Design review of a minibinder against a DUF1844 domain-containing protein

The target is a DUF1844 domain-containing protein from Desulfovibrionaceae.

Target sequence: MQQPHDTPSSTGNTKDCDCGSGLHDNGGQCLPEVNLSHFVLSLGMTAMFHLGEMPDPQTGSVITDLGLAKHTIDTLSMLKEKTEGNRTPEETKQLENLLFELRMLYVKKSN

Starting binder, the first parent: MEAFAKFVFEVLYKNYPEHKEIFEELIKKGIGDPREGYREMLKKLGNEEVALAFYVALYFKKKELERKAKSQ

A model of the two together, with the target as the first chain:
Amino acid sequence: MQQPHDTPSSTGNTKDCDCGSGLHDNGGQCLPEVNLSHFVLSLGMTAMFHLGEMPDPQTGSVITDLGLAKHTIDTLSMLKEKTEGNRTPEETKQLENLLFELRMLYVKKSN
Amino acid sequence: MEAFAKFVFEVLYKNYPEHKEIFEELIKKGIGDPREGYREMLKKLGNEEVALAFYVALYFKKKELERKAKSQ
């Protein structure tokens, strides 16, 4: 690859456009795709596990931690507020439906 | 929870369309044993987050199907 001036497109050598695209780029591992639905999915799964809704696939054990579940639900709530006005209709529906379901489960598990 | 399984599958197919055939094959094999579906997906893709999401979707889909079969 080229010398210092061989990174013209950005100083951020953050121009890795896809994981494994193969260009001599900025080198880092690809960051998670900037995709609200994927991030919301990840948090939703974390909450579901801590609500005791399914066993860990490696151990087969269910581990309920309502404190962590609530923290994750609150994280999703914060995310919904911070993205207000900046979501697709699909993303909005997904986030609203998920929060509704998680909150209902949390109340049920908390008595 | 059927809605959550649907959401998880939607995200997987949208973000990983190149793995569509793998998802479909492992759904057939893994619907009876979601933990096996998790292990096979992790083995094939080496991506724990994808394998975990796949497991979650299978787990709730399996419970939905079992509930419907018993309603007969």
């Amino acid at each position: 690859m080229q010398q210092p001036h061989d990174t013209p497109s950005s100083t951020g050598n953050t121009k890795d456009c896809d994981c494994g695209s193969g260009l001599h780029d900025n080198g880092g591992q690809c960051l998670p795709e900037v995709n609200l639905s994927h991030f919301v999915l990840s948090l939703g799964m974390t909450a579901m596990f801590h609500l005791g809704e399914m066993p860990d696939p490696q151990t087969g054990s269910v581990i309920t931690d309502l404190g962590l579940a609530k923290h994750t639900i609150d994280t999703l709530s914060m995310l919904k507020e911070k993205t207000e006005g900046n979501r697709t209709p699909e993303e909005t529906k997904q986030l609203e439906n998920l929060l509704f379901e998680l909150r209902m489960l949390y109340v049920k598990k908390s008595n | 929870m059927e809605a959550f399984a649907k959401f998880v599958f939607e995200v997987l197919y949208k973000n990983y369309p190149e793995h569509k055939e793998i998802f479909e094959e492992l759904i057939k094999k893994g619907i009876g044993d979601p933990r096996e579906g998790y292990r096979e997906m992790l083995k094939k893709l080496g991506n724990e987050e994808v394998a975990l999401a796949f497991y979650v979707a299978l787990y709730f889909k399996k419970k939905e199907l079992e509930r419907k079969a018993k309603s007969q």

Every structure here, and every verdict on how well a variant bound, comes from a computed score of the modelled interface, not from a measurement.

The first variant carried Val8 to Ala. Val8 sat in the binder's first helix, where its small greasy side chain lay against Leu41 of the target. Introducing Val8 to Ala gave no predicted shift in binding. Ala8 kept the contact with Leu41, and nearby the binder's Glu10 picked up a hydrogen bond to target Gln94 while Tyr16 lost one to target His38. The likely reading is that a smaller nonpolar side chain still suited Leu41. The parent stayed as it was.

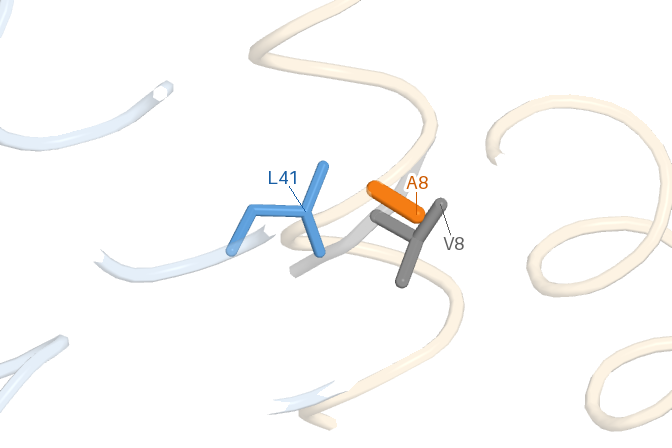
Val8 to Ala beside target Leu41, with the old side chain in gray, the new one in orange and the target in blue. The close-ups each come from a single predicted structure, whose polar contacts are dashed; only those that persist from model to model count as bonds in the text.

The next variant combined three mutations: Val8 to Leu, Arg35 to Ser and Tyr59 to Phe. Val8 touched target Leu41. Arg35, in helix 3, used its side chain to hydrogen-bond to the backbone of target Pro57 and Gln58, and also lay against Pro57 and Gly60. Tyr59, in helix 4, rested on target Met54 and Pro55. Predicted binding to the target was examined for this triple variant, and the result was a loss relative to the parent. Leu8 made only light contact with Leu41 and Met45, Ser35 kept a faint touch on Pro57 and no hydrogen bonds, and Phe59 moved its contacts to Glu53 and Met54. Ser is much shorter than Arg, so the lost reach at position 35 probably hurt, but the three changes cannot be separated. The parent was kept.

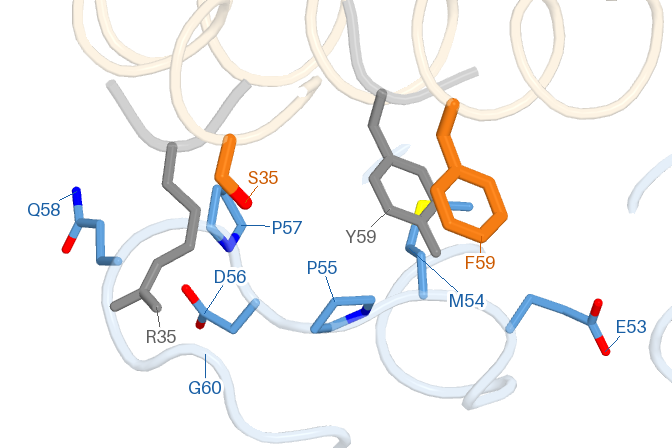
Arg35 to Ser and Tyr59 to Phe, drawn with target Glu53, Met54, Pro55, Asp56, Pro57, Gln58 and Gly60.

Phe7 to Asp came alone. Phe7, in the first helix, set its aromatic ring against target Val40, Leu41 and Gln94. The outcome of Phe7 to Asp was a modelled complex less stable than the parent's. Asp7 was left with weak contacts to Leu41 and Gln94, and the binder's Val11 lost its contact with target Ser37. A small charged side chain is a poor match for a largely greasy surface, which probably explains the loss. The parent kept Phe7.

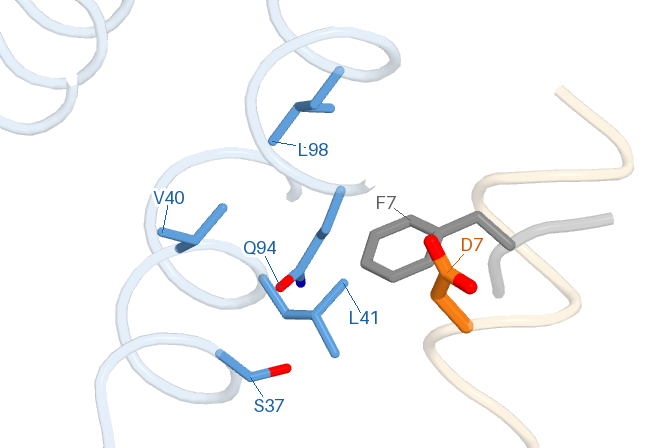
Phe7 to Asp, drawn with target Ser37, Val40, Leu41, Gln94 and Leu98.

Arg39 to Phe exchanged a long, positively charged side chain in helix 3 for an aromatic one. Arg39 had only brushed target Pro57. The Arg39 to Phe variant was predicted to bind the target about as well as the parent. Phe39 touched Pro57 and Gln58 just as lightly. Elsewhere the binder's Phe60 gained contact with target Met48, while Tyr16 and Glu49 each lost a contact with target His38. With so little contact before or after, this position probably had little say in binding. The mutation was not carried forward.

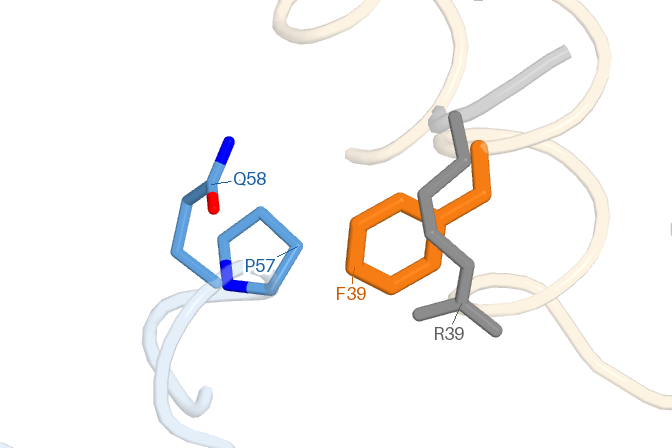
Arg39 to Phe, drawn with target Pro57 and Gln58.

Another triple followed: Phe7 to Lys, Asn15 to Tyr and Leu52 to Ala. Phe7 covered target Val40, Leu41 and Gln94. Asn15, late in the first helix, hydrogen-bonded to target Asn35 and lay against His38. Leu52, in helix 4, sat on target Phe49 and Pro57. Against the parent, this combination likely lost on binding. Lys7 formed a salt bridge with target Glu90 but gave up the greasy contacts, Tyr15 kept the hydrogen bond to Asn35 but not the contact with His38, and Ala52 only grazed Met45. One new charge pair probably did not repay the nonpolar contact lost, though no single mutation can be blamed. The parent was unchanged.

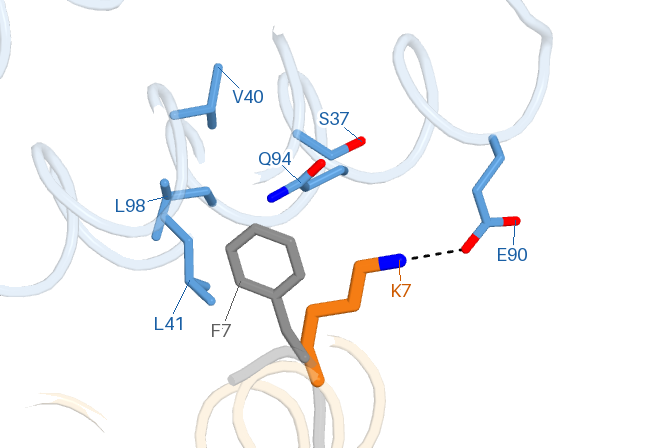
Phe7 to Lys, drawn with target Ser37, Val40, Leu41, Glu90, Gln94 and Leu98.

Val56 to Leu lengthened a nonpolar side chain in helix 4 that had been in contact with target Met45, Phe49 and Met54. With Val56 to Leu, the binder was expected to bind less tightly. Leu56 reached Met48 as well as Met45 and Met54, but lost Phe49. Around it, the binder's Tyr55 also lost Phe49 and Phe60 lost Met54, even as a few new contacts formed elsewhere. The larger side chain may have disturbed its neighbours. Val56 stayed in the parent.

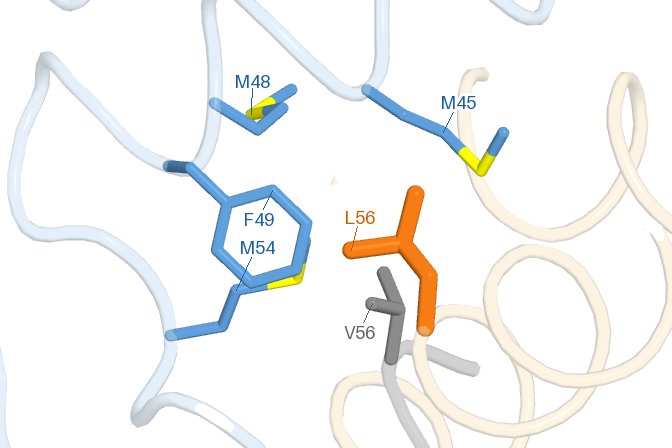
Val56 to Leu, drawn with target Met45, Met48, Phe49 and Met54.

Met1 to Phe changed the binder's first residue, in the loop ahead of helix 1. Met1 lay against target Met48, Glu101 and Leu105, and its backbone hydrogen-bonded to Glu101. Introducing Met1 to Phe gave a predicted decline in binding. Phe1 touched Glu53 and Leu105 instead, losing Met48 and both contacts with Glu101. The bulkier aromatic ring was probably not accommodated in the same place. The parent kept Met1.

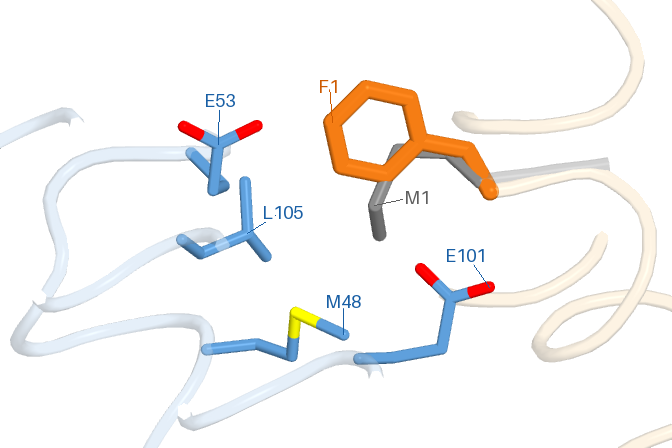
Met1 to Phe, drawn with target Met48, Glu53, Glu101 and Leu105.

Gly30 to Thr altered a residue in helix 2 that made no lasting contact with the target. Predicted binding to the target was examined for the Gly30 to Thr variant, and the result was a gain over the parent. Thr30 made no steady contact either, and the only recorded change at the interface was the loss of the hydrogen bond from the binder's Tyr16 to target His38. The contacts therefore do not explain the gain. The variant became the new parent, with Thr30 carried forward.

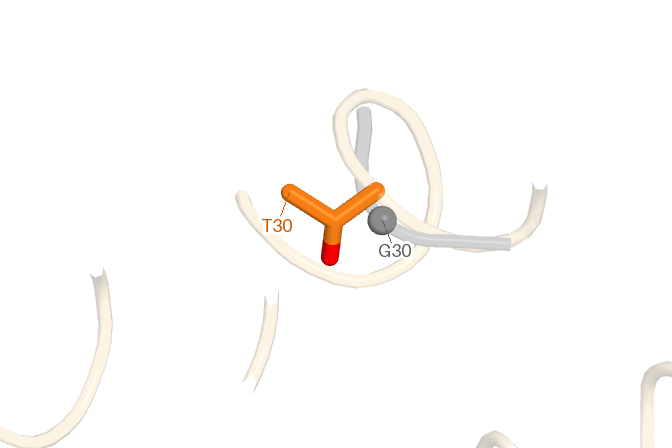
Gly30 to Thr, with no target residue close enough to be drawn.

On that parent, three mutations arrived together: Met1 to Ser, Ala3 to Arg and Val56 to Ala. Met1 held target Glu101 through a backbone hydrogen bond, Ala3 in the first helix had no steady contact, and Val56 touched target Met45, Phe49 and Met54. The outcome of this combination was a predicted complex more stable than the parent's. Ser1 hydrogen-bonded to Glu101, Arg3 lay against target Asn97, and Ala56 kept Met45 and Met54 while giving up Phe49. The binder's Lys14 gained a salt bridge with target Glu90, and Tyr16 regained its hydrogen bond to His38. Extra polar contact may have helped, but the credit belongs to the set, not to any one member. All three mutations entered the new parent.

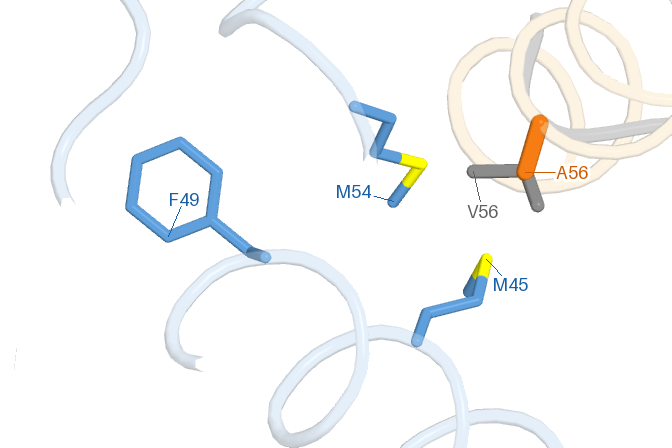
Val56 to Ala, drawn with target Met45, Phe49 and Met54.

Glu18 to Gln removed a negative charge from a binder loop while nearly keeping the side chain's size. Glu18 had no steady contact with the target. The Glu18 to Gln variant was predicted to bind the target about as well as the parent. Gln18 made no steady contact either, and nothing else at the interface was recorded as changing, which fits a position with little influence. The parent kept Glu18.

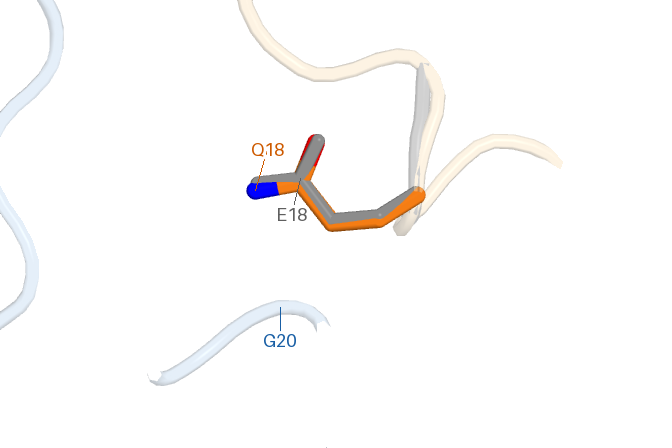
Glu18 to Gln, with the old binder laid onto the new pose and target Gly20 drawn.

Val8 to Ala was then tried again, now in a parent carrying Ser1, Arg3, Thr30 and Ala56. Val8 still lay against target Leu41. Against this parent, Val8 to Ala likely won on binding. Ala8 kept Leu41, while the binder's Phe4 gained contact with Leu41, Val11 with His38, and Glu10 a hydrogen bond to Gln94. The smaller side chain may have let its neighbours settle closer. The same mutation had made no difference in the starting design, so its value seems to depend on the surroundings. Ala8 was carried into the new parent.

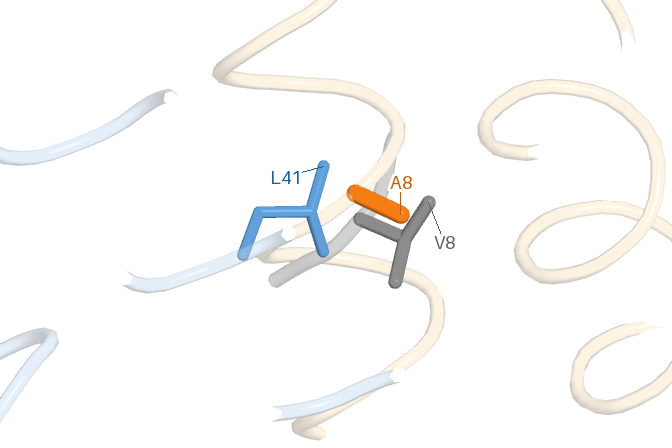
Val8 to Ala in the later parent, drawn with target Leu41.

Glu48 to Asp shortened an acidic side chain in helix 4 by one carbon. Glu48 had only a slight contact with target Gln58. With Glu48 to Asp, the binder was expected to bind just as tightly. Asp48 had the same slight contact, although the binder's Tyr16 lost its contact with target Pro32. The charge was unchanged and little contact was at stake, so parity is unsurprising. The parent kept Glu48.

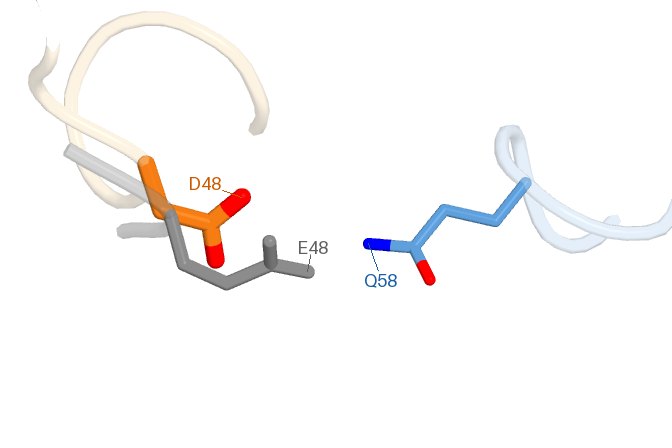
Glu48 to Asp, drawn with target Gln58.

The next variant joined Ala8 to Gln, Tyr38 to Asn and Leu52 to Gly. Ala8 touched target Leu41. Tyr38, in helix 3, lay against Pro57 and Gln58 and hydrogen-bonded to Gln58. Leu52 sat on Pro57. Introducing these three together gave a large predicted decline in binding. Gln8 kept only a trace of contact with Leu41, Asn38 kept Pro57 but lost Gln58, and Gly52 barely met Met45. The binder's Arg3 and Phe4 also lost contacts. Losing an aromatic ring and a greasy side chain near Pro57 probably contributed, but the shares are unknown. The parent stood.

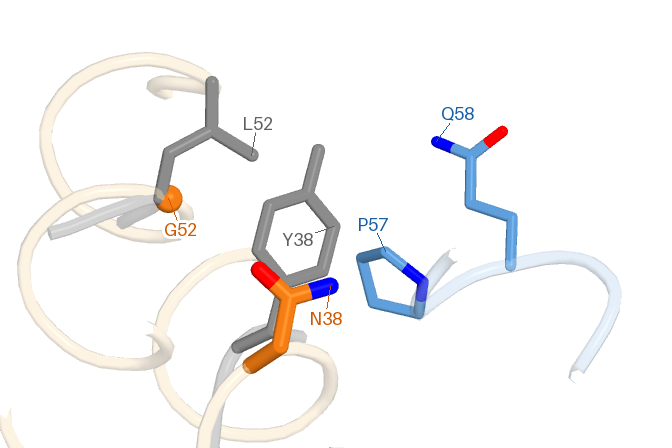
Tyr38 to Asn and Leu52 to Gly, drawn with target Pro57 and Gln58.

Phe7 to Ile tested a smaller, nonaromatic side chain that was still greasy. Phe7 was in contact with target Val40, Leu41 and Gln94. Predicted binding to the target was examined for the Phe7 to Ile variant, and the result was a loss relative to the parent. Ile7 touched Gln94 and Leu98 but no longer Val40 or Leu41, and the binder's Glu49 lost a hydrogen bond to target His38. Being nonpolar was apparently not enough here, and the size of the ring probably mattered too. Phe7 remained.

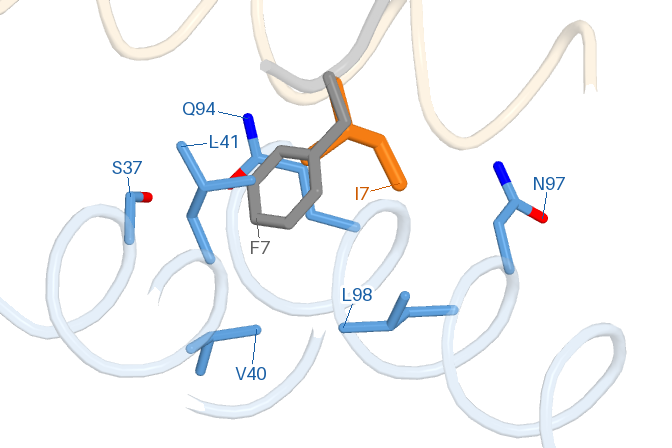
Phe7 to Ile, drawn with target Ser37, Val40, Leu41, Gln94, Asn97 and Leu98.

Three helix 4 mutations came next: Glu48 to Leu, Phe60 to Tyr and Lys63 to Arg. Glu48 grazed target Gln58, Phe60 lay against Met48, Glu53 and Met54, and Lys63 lightly touched Glu53. The outcome of this combination was a predicted complex far less stable than the parent's. Leu48 had no steady contact. Tyr60 hydrogen-bonded to Glu53 but lost both methionines, and Arg63 formed a salt bridge with Glu53. The new polar contacts evidently did not make up for whatever was lost, and the greasy contact at position 60 is a plausible part of that. The parent was kept.

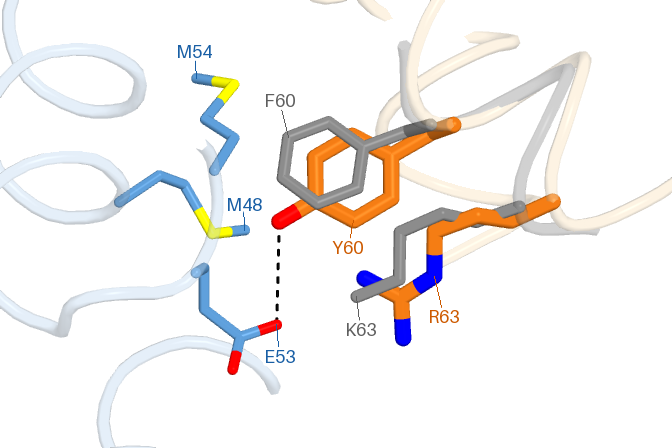
Phe60 to Tyr and Lys63 to Arg, drawn with target Met48, Glu53 and Met54.

The last variant combined Ala8 to Gly, Tyr38 to Leu and Tyr59 to Ser. Ala8 touched target Leu41, Tyr38 engaged Pro57 and Gln58, including a hydrogen bond to Gln58, and Tyr59 rested on Met54 and Pro55. This variant was predicted to bind the target much worse than the parent. The model could not place the three new side chains against the target with any confidence, so their contacts cannot be read. All three changes removed side-chain bulk, and two removed aromatic rings, which may be why the interface was no longer held. None was carried forward.

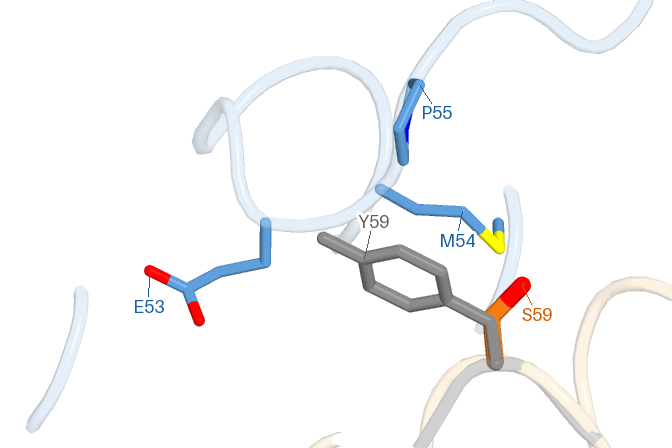
Tyr59 to Ser, drawn with target Glu53, Met54 and Pro55.

The best design overall was therefore the parent that took up Ala8, which differs from the start by Met1 to Ser, Ala3 to Arg, Val8 to Ala, Gly30 to Thr and Val56 to Ala. It was predicted to bind far better than the starting design.

Final binder: SERFAKFAFEVLYKNYPEHKEIFEELIKKTIGDPREGYREMLKKLGNEEVALAFYAALYFKKKELERKAKSQ

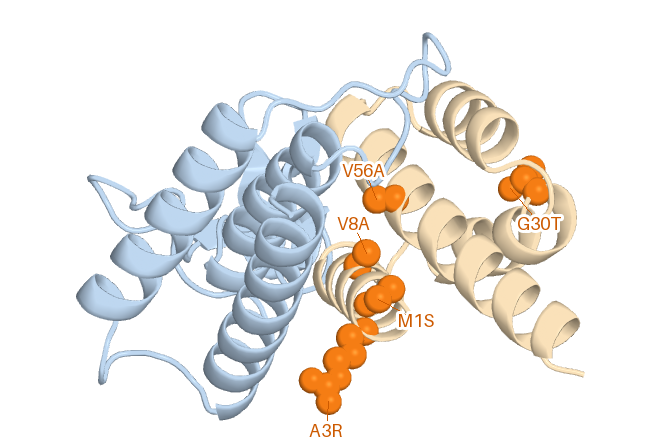
The whole final complex, with the target in pale blue, the binder in pale orange and the side chains that differ from the start as orange spheres.

What the predictions favor for this target is a greasy, partly aromatic core with polar contacts around it. Phe7 is the clearest case: against Val40, Leu41 and Gln94, both Asp and Ile lost when tried alone, and Lys lost as part of a set, so a large aromatic side chain is the one to keep. Beside it, position 8 favors a small nonpolar residue facing Leu41. Ala matched or beat Val, while Leu, Gln and Gly appeared only in losing combinations. Position 56, near Met45 and Met54, also seems to prefer little bulk, since Leu lost alone and Ala came in with a winning set.

Around target Met54 to Gly60, the evidence is less direct, because every change came in a group. It still favors keeping Arg35 for the backbone of Pro57 and Gln58, Tyr38 for Pro57 and Gln58, Leu52 for Pro57, Tyr59 for Met54 and Pro55, and Phe60 for Met48 and Met54. At the binder's start, Phe1 lost alone, while Ser1 and Arg3, which meet Glu101 and Asn97, belonged to a winning set. Lys14, facing Glu90, was never varied, but its opposite charge is a sensible feature to retain.

Positions 18 and 39 tolerated the single changes tried, as did 48 when Asp kept the charge, so they offer room for other needs. Thr30 is worth keeping even though its benefit is unexplained. The main things to avoid are a charge or a smaller side chain in place of Phe7, extra bulk at positions 1 and 56, and trading greasy contact for a new hydrogen bond or salt bridge in the expectation that the polar contact alone will pay for it.